Mutations in a nanobody designed against a Treponema ASCH domain-containing protein

Target sequence: MTELDEYWNKFISETGRSQDDKCAGDLNFEAKGFVGDEKVALVLGGQKTAFFASWPTFSIDMEPLPVSGELYIVVDRANNPRCVIELESVEIVPFNEVTWEMARQEGEDENLGAWKERQQDALEDEAALVGFEFTPDIKLVFQTFKVVYRG

Starting nanobody (VHH): QVQLVESGGGLAKPGGSLRLSCVATGTLRGILSKGWYRQAPGKDRELVAEIDVDGSTEYADSVKGRFTISRDDAKNAVYLQMSDLKSEDTAVYYCNIAFYSRERRPGGFGSYWGQGTRVTVSS

Structure prediction before any mutation:
């Protein structure tokens, strides 16, 4: 039984959720090792309630989009479990149509311009690794969530 | 299916050296970095050393100047040369390969982990 399996079982036991509820996976927000676990801290502190993923990666790999109600274990960069989140909404939005109201929910930027710069840099790196091209109308998968367990 | 196999752990005396090796099998896509983590008893797992896809390296402050990470892309391998070992280096060491993928992981990042190799430093 893995540490994540033990954490999931603890979550189910302590919250009284159904044994039929399934973990959709583990979720790691941190790309760089020594930047720290800043994104996880933002989730636990309530400042981060959303994130964006690229749509082309789903399309290229023929993977289904996530759906509302899915539960994920949030892990830190070192794979320590930190909380469980539940997705509340999932929608596709073009990069150039993202509003500050959407972007601010990621909790990682001071303004929309900063969000666009950071996100474009990340998307260009992803595009090179996965095999797609960044364009200003690239579709993103905007996902909102709530924390349902912190134990 | 990707599997990581670590080797090279064991007992060492203070001031001694060990070399950890990790070999990956299977198809690797979207690799961002390779690294070594460690977990001492009763502590959370922590990053020790990381080598990015462009070859840049970073180290935890506690091991700088003593540990060196390197890789061999032809063998799908990553190494940790540990020198001047101290008792506080005692831990299980894990090989990690971080990758970028949106498959079933809305955060866009995933990791492959080895099963760990134990390093014990005692006099």
């Amino acid at each position: 039984m893995t540490e994540l399996d033990e954490y999931w079982n603890k979550f189910i036991s302590e919250t009284g959720r159904s044994q039929d509820d399934k973990c959709a996976g583990d979720l790691n927000f941190e790309a760089k090792g020594f930047v720290g676990d800043e994104k996880v801290a933002l989730v636990l502190g309530g400042q981060k309630t959303a994130f964006f993923a690229s749509w082309p990666t789903f399309s290229i790999d023929m993977e289904p989009l996530p759906v509302s109600g899915e539960l994920y274990i949030v892990v830190d960069r070192a794979n320590n479990p930190r909380c469980v989140i539940e997705l509340e909404s999932v929608e596709i939005v073009p990069f150039n149509e993202v509003t500050w109201e959407m972007a601010r929910q990621e909790g990682e930027d001071e303004n929309l311009g900063a969000w666009k710069e950071r996100q474009q840099d990340a998307l260009e790196d992803e595009a090179a690794l996965v095999g797609f091209e960044f364009t200003p109308d690239i579709k993103l998968v905007f996902q909102t969530f709530k924390v349902v367990y912190r134990g | 299916q990707v599997q990581l196999v670590e080797s090279g752990g064991g007992l060492a005396k203070p001031g001694g050296s060990l070399r950890l090796s990790c070999v990956a099998t299977g198809t690797l896509r979207g690799i961002l970095s390779k690294g070594w983590y460690r977990q001492a008893p009763g502590k959370d797992r922590e990053l020790v050393a990381e080598i990015d896809v462009d070859g840049s390296t970073e180290y935890a402050d506690s091991v700088k100047g003593r540990f060196t990470i390197s890789r061999d892309d032809a063998k799908n391998a990553v190494y940790l040369q540990m020198s001047d070992l101290k008792s506080e280096d005692t831990a299980v060491y894990y090989c990690n390969i971080a990758f970028y993928s949106r498959e079933r992981r809305p955060g866009g990042f995933g990791s492959y982990w080895g099963q760990g190799t134990r390093v014990t430093v005692s006099s």

The site includes a target stretch from L27 to F34, a loop around R77, and helical surface bearing E126, L129 and V130. The nanobody's framework and CDR2 meet target K32 to F34 and the R77 loop, while CDR3 reaches the helix and a hydrophobic patch around target L27, F51 and Y72. All structures and effects described here are predictions, and none rests on a binding measurement.

Numbering is sequential along each chain and follows no antibody scheme. Mutations are always in the binder, and each variant is compared with the parent sequence, the best design up to that point.

1. F99K/R102A/E103R alters CDR3, where F99 has no stable contact, R102 grazes target T57 and E103 grazes target D61. The variant ranks better and becomes the parent sequence. A102 packs against target T57, F58, D61 and E63, with a backbone hydrogen bond to D61. R103 forms a salt bridge with target E70 and hydrogen bonds to Y72 and the P64 and L65 backbone, while K99 stays free. Alanine probably lets the loop sit closer, though the contributions cannot be separated.

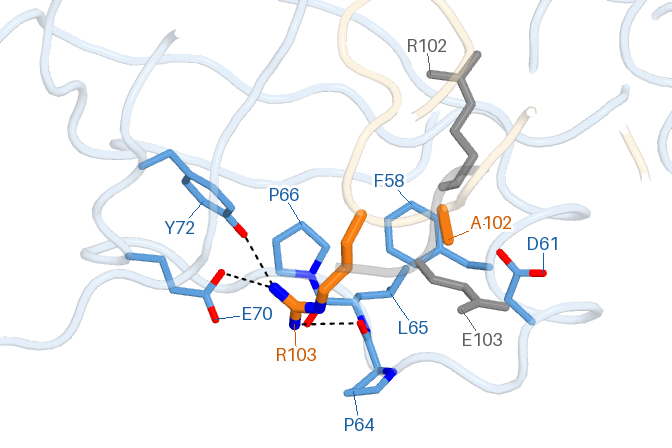
R102A and E103R near target F58, D61, E70 and Y72, with old side chains gray, new ones orange and target residues blue. Throughout, dashed lines are the polar contacts of just the one model drawn; the description keeps to bonds found in a majority of the models.

2. E50R/R105S/S111R replaces two salt-bridging residues, E50 (to target R77) and R105 (to target E126), and a serine hydrogen-bonded to target N28. Binding is predicted to be weaker. Both bridges disappear, as does that between binder D52 and target K32, and R111 lies close to target R77. Added positive charge probably suits this basic part of the site poorly.

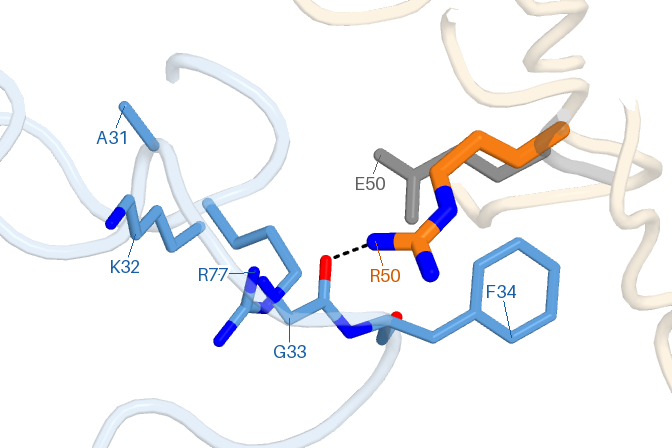
E50R with target K32, G33, F34 and R77.

3. R29G/L32G/F109R changes R29, which packs on target I60 and V130 and pairs with D61, together with L32 and F109, which rest on target K32 and A31 respectively. The predicted effect is negative. None of the new residues holds a contact, and the binder shifts, plausibly because several packing points are removed at once.

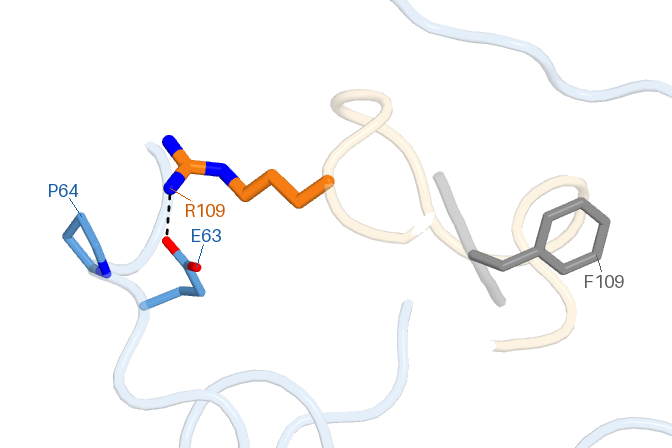
F109R near target E63 and P64, with the parent superimposed on the variant's pose.

4. E58W/A102Y enlarges E58, which lies against target F34, and A102, which sits among target T57, F58, D61 and E63. This variant ranks far worse. No reliable binding mode emerges, so its contacts are unknown. Tyrosine may be too large for the space alanine occupies, but the tryptophan could also contribute.

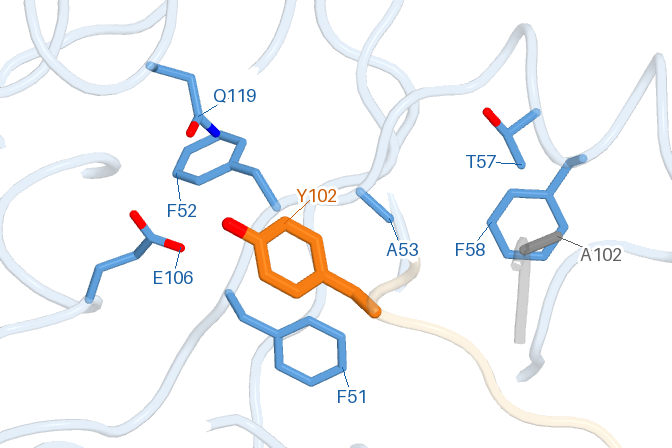
A102Y near target F51, T57 and F58, with the variant superimposed on the parent's pose.

5. E58W/Y59M/R103Y combines the same tryptophan with changes at Y59, which only brushes target F34, and R103, the partner of target E70 and Y72. The design is predicted to bind more weakly. Y103 packs extensively on the target's L27, F51 and Y72 patch, but the E70 bridge is gone, the pose moves, and binder L47 and A60 leave target F34. The new packing apparently fails to offset these losses. W58 still touches F34 in a defined pose, which points to A102Y as the larger problem in variant 4.

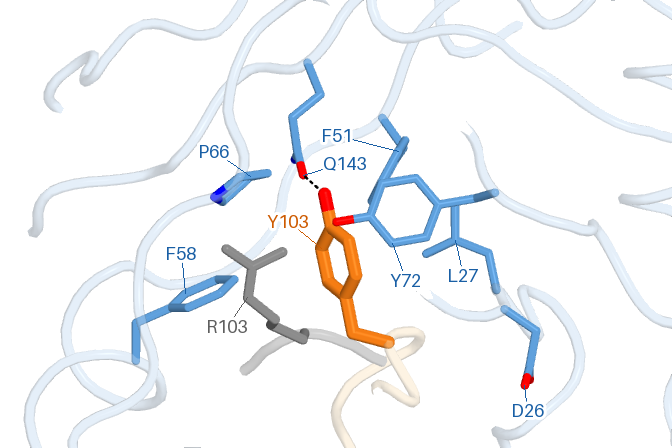
R103Y among target L27, F51, F58, P66, Y72 and Q143.

6. Y100S/S101K/P106Y affects Y100, which covers target E126, L129 and V130; S101, which is barely in contact; and P106, which packs on target L27, F29 and F51. It ranks worse than the parent sequence. S100 retains only target E126, K101 meets T57, and Y106 is outside the hydrophobic patch in a shifted pose. The loss of two nonpolar anchors is the likely cause.

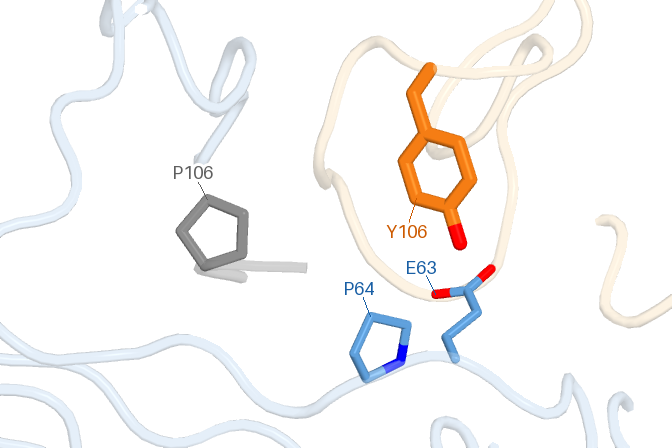
P106Y near target E63 and P64, with the parent superimposed on the variant's pose.

7. Y100G/P106I changes the same tyrosine on the target helix and proline on the hydrophobic patch. The predicted effect is strongly negative. G100 barely reaches target L129, I106 only skims D26, and the binder moves. Glycine has no side chain to cover the helix, and isoleucine, though hydrophobic, may not preserve the loop shape that proline imposes.

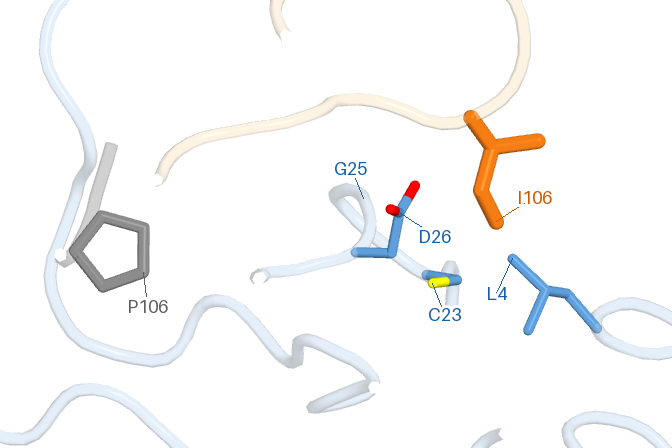
P106I near target C23, G25 and D26, with the parent superimposed on the variant's pose.

8. R29V/I31Y/S33E alters CDR1, where R29 engages target I60, D61 and V130, while I31 and S33 lightly touch target L129 and K32 respectively. Weaker binding is predicted. E33 packs on target K32, but V29 and Y31 make no lasting contact, and the shifted pose loses the backbone hydrogen bond from binder G30 to target L129. As in variant 3, a short residue at 29 seems unable to replace arginine's reach and charge.

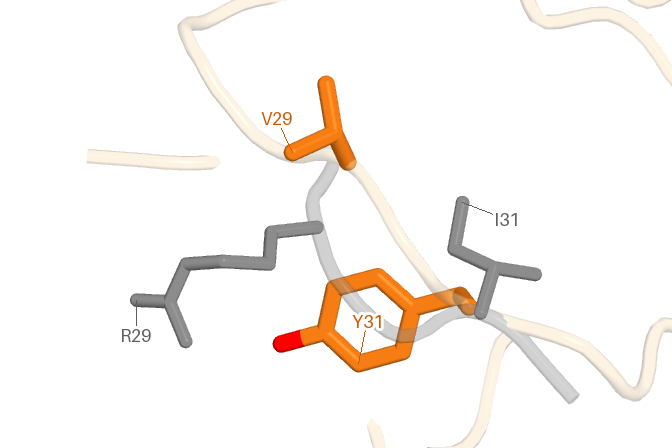
R29V and I31Y, with the parent superimposed on the variant's pose and no target residue near enough to show.

9. I31M/R105Y/G107I replaces two marginal contacts, I31 and G107, and R105, which bonds to target E126 and the F52 backbone. The variant ranks worse. I107 gains a backbone hydrogen bond to target F52 and packs on F52, A53, A122, L123 and L140, whereas M31 and Y105 hardly touch the target. Losing the E126 bridge may outweigh this packing, but the contacts do not settle the matter.

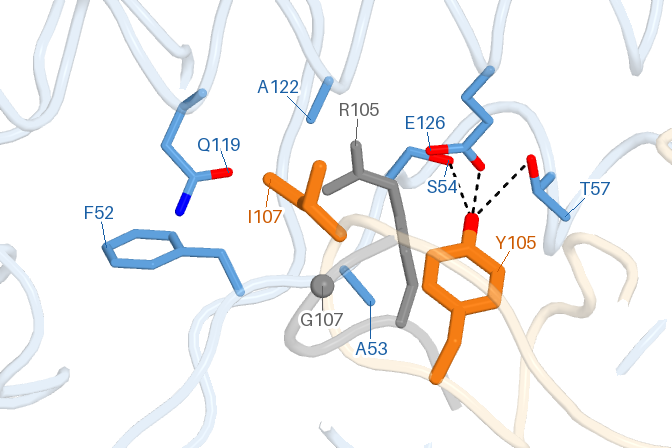
G107I and R105Y with target F52, A53, A122 and E126.

10. Y100R/F109M exchanges the aromatic residues that lie on the target's E126 to V130 helix and on its A31. The effect on predicted binding is negative. R100 keeps target E126 but not L129 or V130, M109 only brushes D26 and N28, and the pose shifts. Flexible side chains probably cover these surfaces less well than rings.

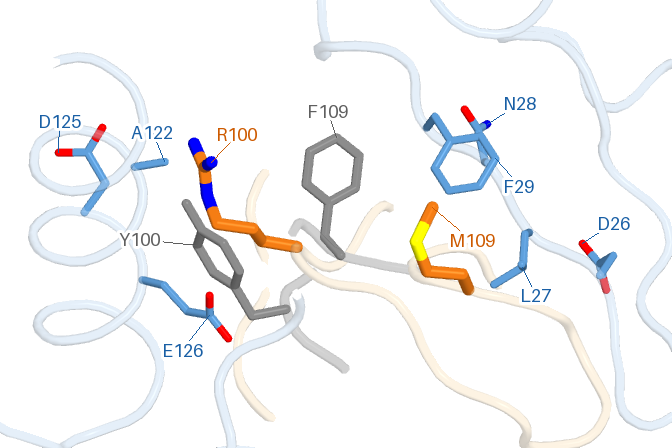
Y100R and F109M with target D26, N28, D125 and E126.

11. R104Y/R105T/G107M removes the arginines paired with target D26 and E126 and enlarges a glycine that grazes target F29. The ranking is essentially unchanged, and the parent sequence is kept. Y104 packs along target D26 to N28, M107 meets R118 and A122, and T105 barely touches. New packing appears to balance the lost polar contacts, so neither salt bridge looks indispensable.

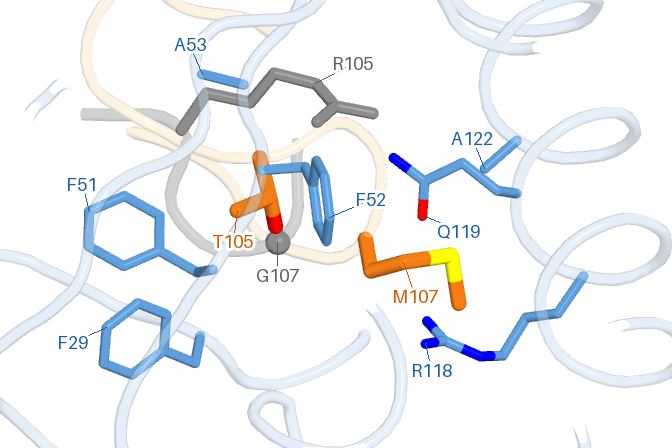
R105T and G107M with target F52, A53, R118 and A122.

12. Y100F/S101T/S111E makes conservative changes at Y100, on the target helix, and S101, near target T57, and replaces the serine bonded to target N28. It is predicted to bind more weakly. F100 keeps all of the tyrosine's packing partners, and E111 adds a salt bridge to target K32. Binder P106, however, loses target F29 and F51. A disturbed CDR3 may be responsible, though no single mutation is clearly implicated.

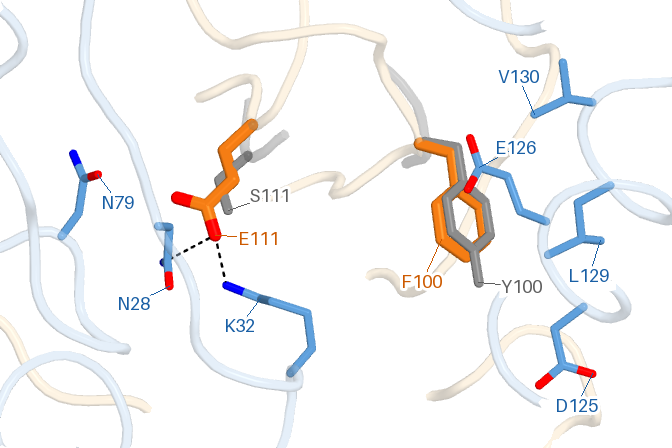
Y100F and S111E with target N28, K32, E126, L129 and V130.

13. L32I/A98R changes L32, which packs on target K32, and A98, which has no stable contact. The predicted effect is positive, and both mutations are carried forward. I32 keeps its contact, while R98 packs on target K32 and hydrogen-bonds to the E30 backbone. This added reach probably explains the gain, which comes even though binder Y37 and E50 lose their bonds to target R77.

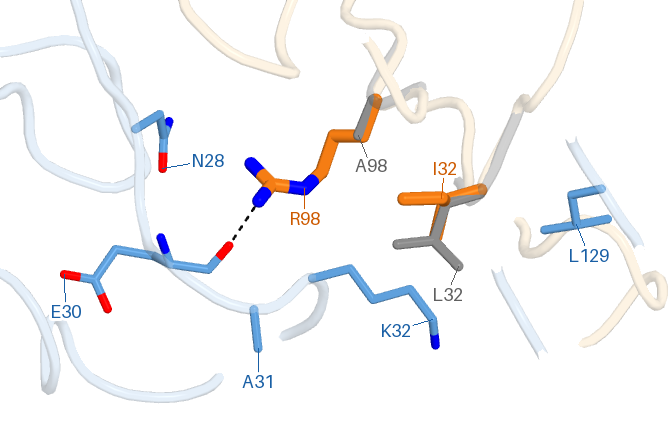
A98R and L32I with target E30, A31, K32 and L129.

14. Y100R/R103Y/G108A alters the tyrosine on target E126, L129 and V130, along with R103, which now only grazes target E63, and G108, which grazes target D26. The result ranks far worse. R100 loses target V130, Y103 remains peripheral and A108 meets L27. Binder R29, V53 and R98 each lose a packing contact as well. Replacing Y100 is again a plausible cause, although these data do not isolate it.

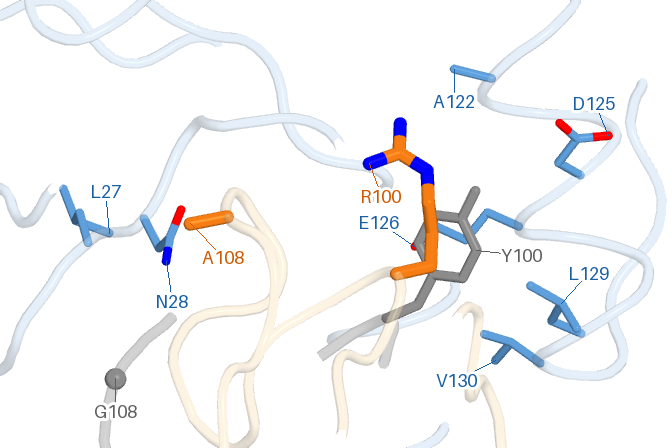
Y100R and G108A with target L27, E126, L129 and V130.

15. V53F/R105S changes V53, which packs on target L129, and R105, which in this parent bonds to the target's C23 backbone instead of E126. The variant is predicted to bind more tightly and is the new parent sequence. F53 stays on target L129, presumably covering it more fully, while S105 is free. R105S also occurs in the lower-ranked variant 2, but there it removes a salt bridge and accompanies different mutations.

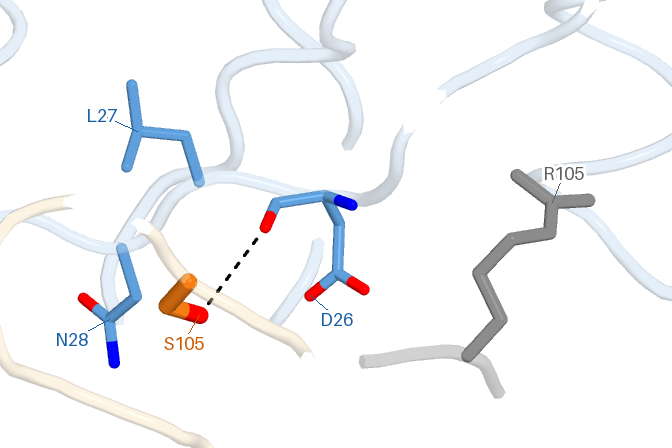
R105S near target D26, L27 and N28, with the parent superimposed on the variant's pose.

16. G30R/D52V replaces the glycine whose backbone bonds to target L129 and the aspartate paired with target K32. Predicted binding is much weaker. R30 reaches target D61 and V130, but the backbone bond is lost and binder R29 leaves target I60 and V130. V52 contacts nothing. The new arginine seems to displace its neighbor, while valine cannot complement the lysine's charge.

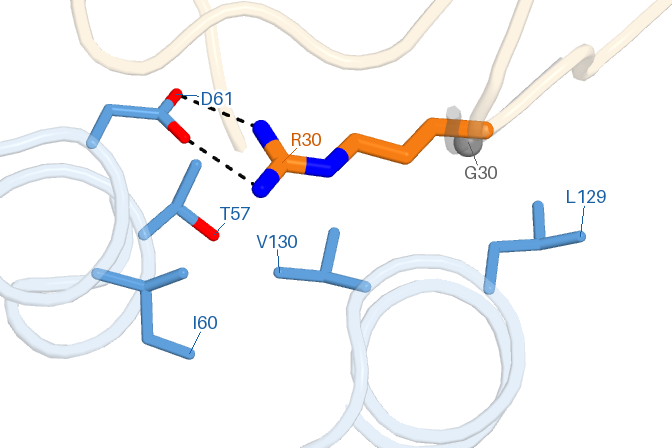
G30R with target I60, D61, L129 and V130.

17. D54R/R103E reverses two charges, at D54, which has no stable contact, and R103, which only skims target E63. The variant ranks better and is retained. R54 forms a salt bridge with target D125, the likeliest source of the gain, while E103 barely touches D61 and E63. Restoring the original glutamate probably costs little because R103 no longer makes the bonds seen in variant 1.

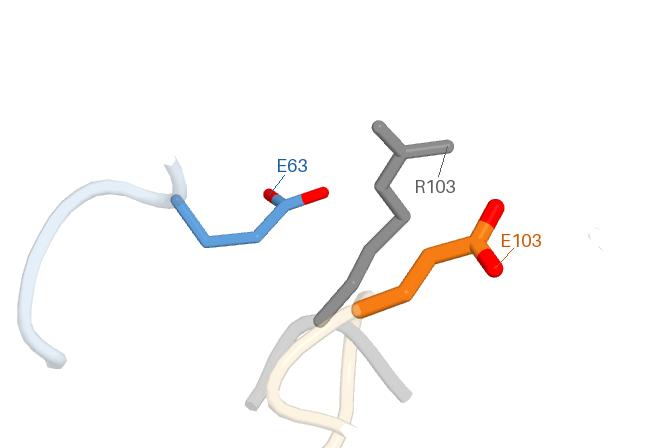
R103E beside target E63.

Variant 17 is the best design overall. It ranks far better than the start, has a confidently predicted interface, and carries L32I/V53F/D54R/A98R/F99K/R102A/R105S.

Final sequence: QVQLVESGGGLAKPGGSLRLSCVATGTLRGIISKGWYRQAPGKDRELVAEIDFRGSTEYADSVKGRFTISRDDAKNAVYLQMSDLKSEDTAVYYCNIRKYSAERSPGGFGSYWGQGTRVTVSS

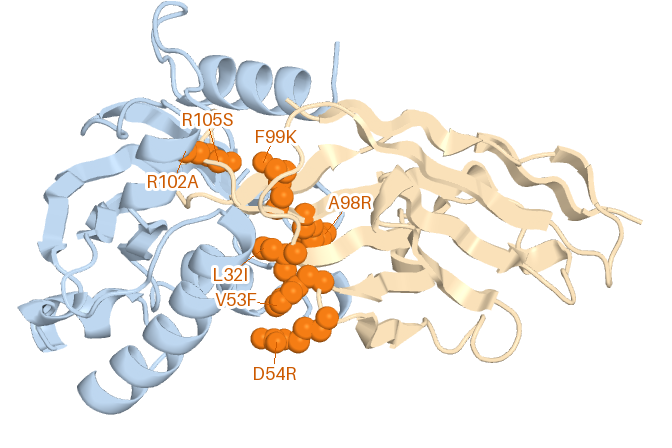
The final complex, with the target pale blue, the binder pale orange and side chains that differ from the start as orange spheres.

The predictions favor a binder that covers the target's exposed nonpolar surfaces: Y100 and F53 on the helix around target L129, P106 on the L27, F51 and Y72 patch, and F109 near target A31. Framework residues L47 and W113 add packing on target F34 and A78. Small residues are favored where the backbone comes close, with G30 bonding to target L129 and A102 to target D61. Charges are favored where they meet a partner, as with R29 at target D61, R54 at D125 and D52 at K32, while binder E50 and R98 hydrogen-bond to the target backbone around E30 to F34.

The predictions disfavor variants that replace Y100, P106 or F109, shorten R29, enlarge G30 or A102, remove the D52 charge, or place arginine at binder positions 50 and 111. Positions 103 to 105 appear more tolerant, depending on their neighbors. Because mutations are always tested in groups, these preferences are inferences, and extra contacts at one position often fail to help when established ones are lost elsewhere.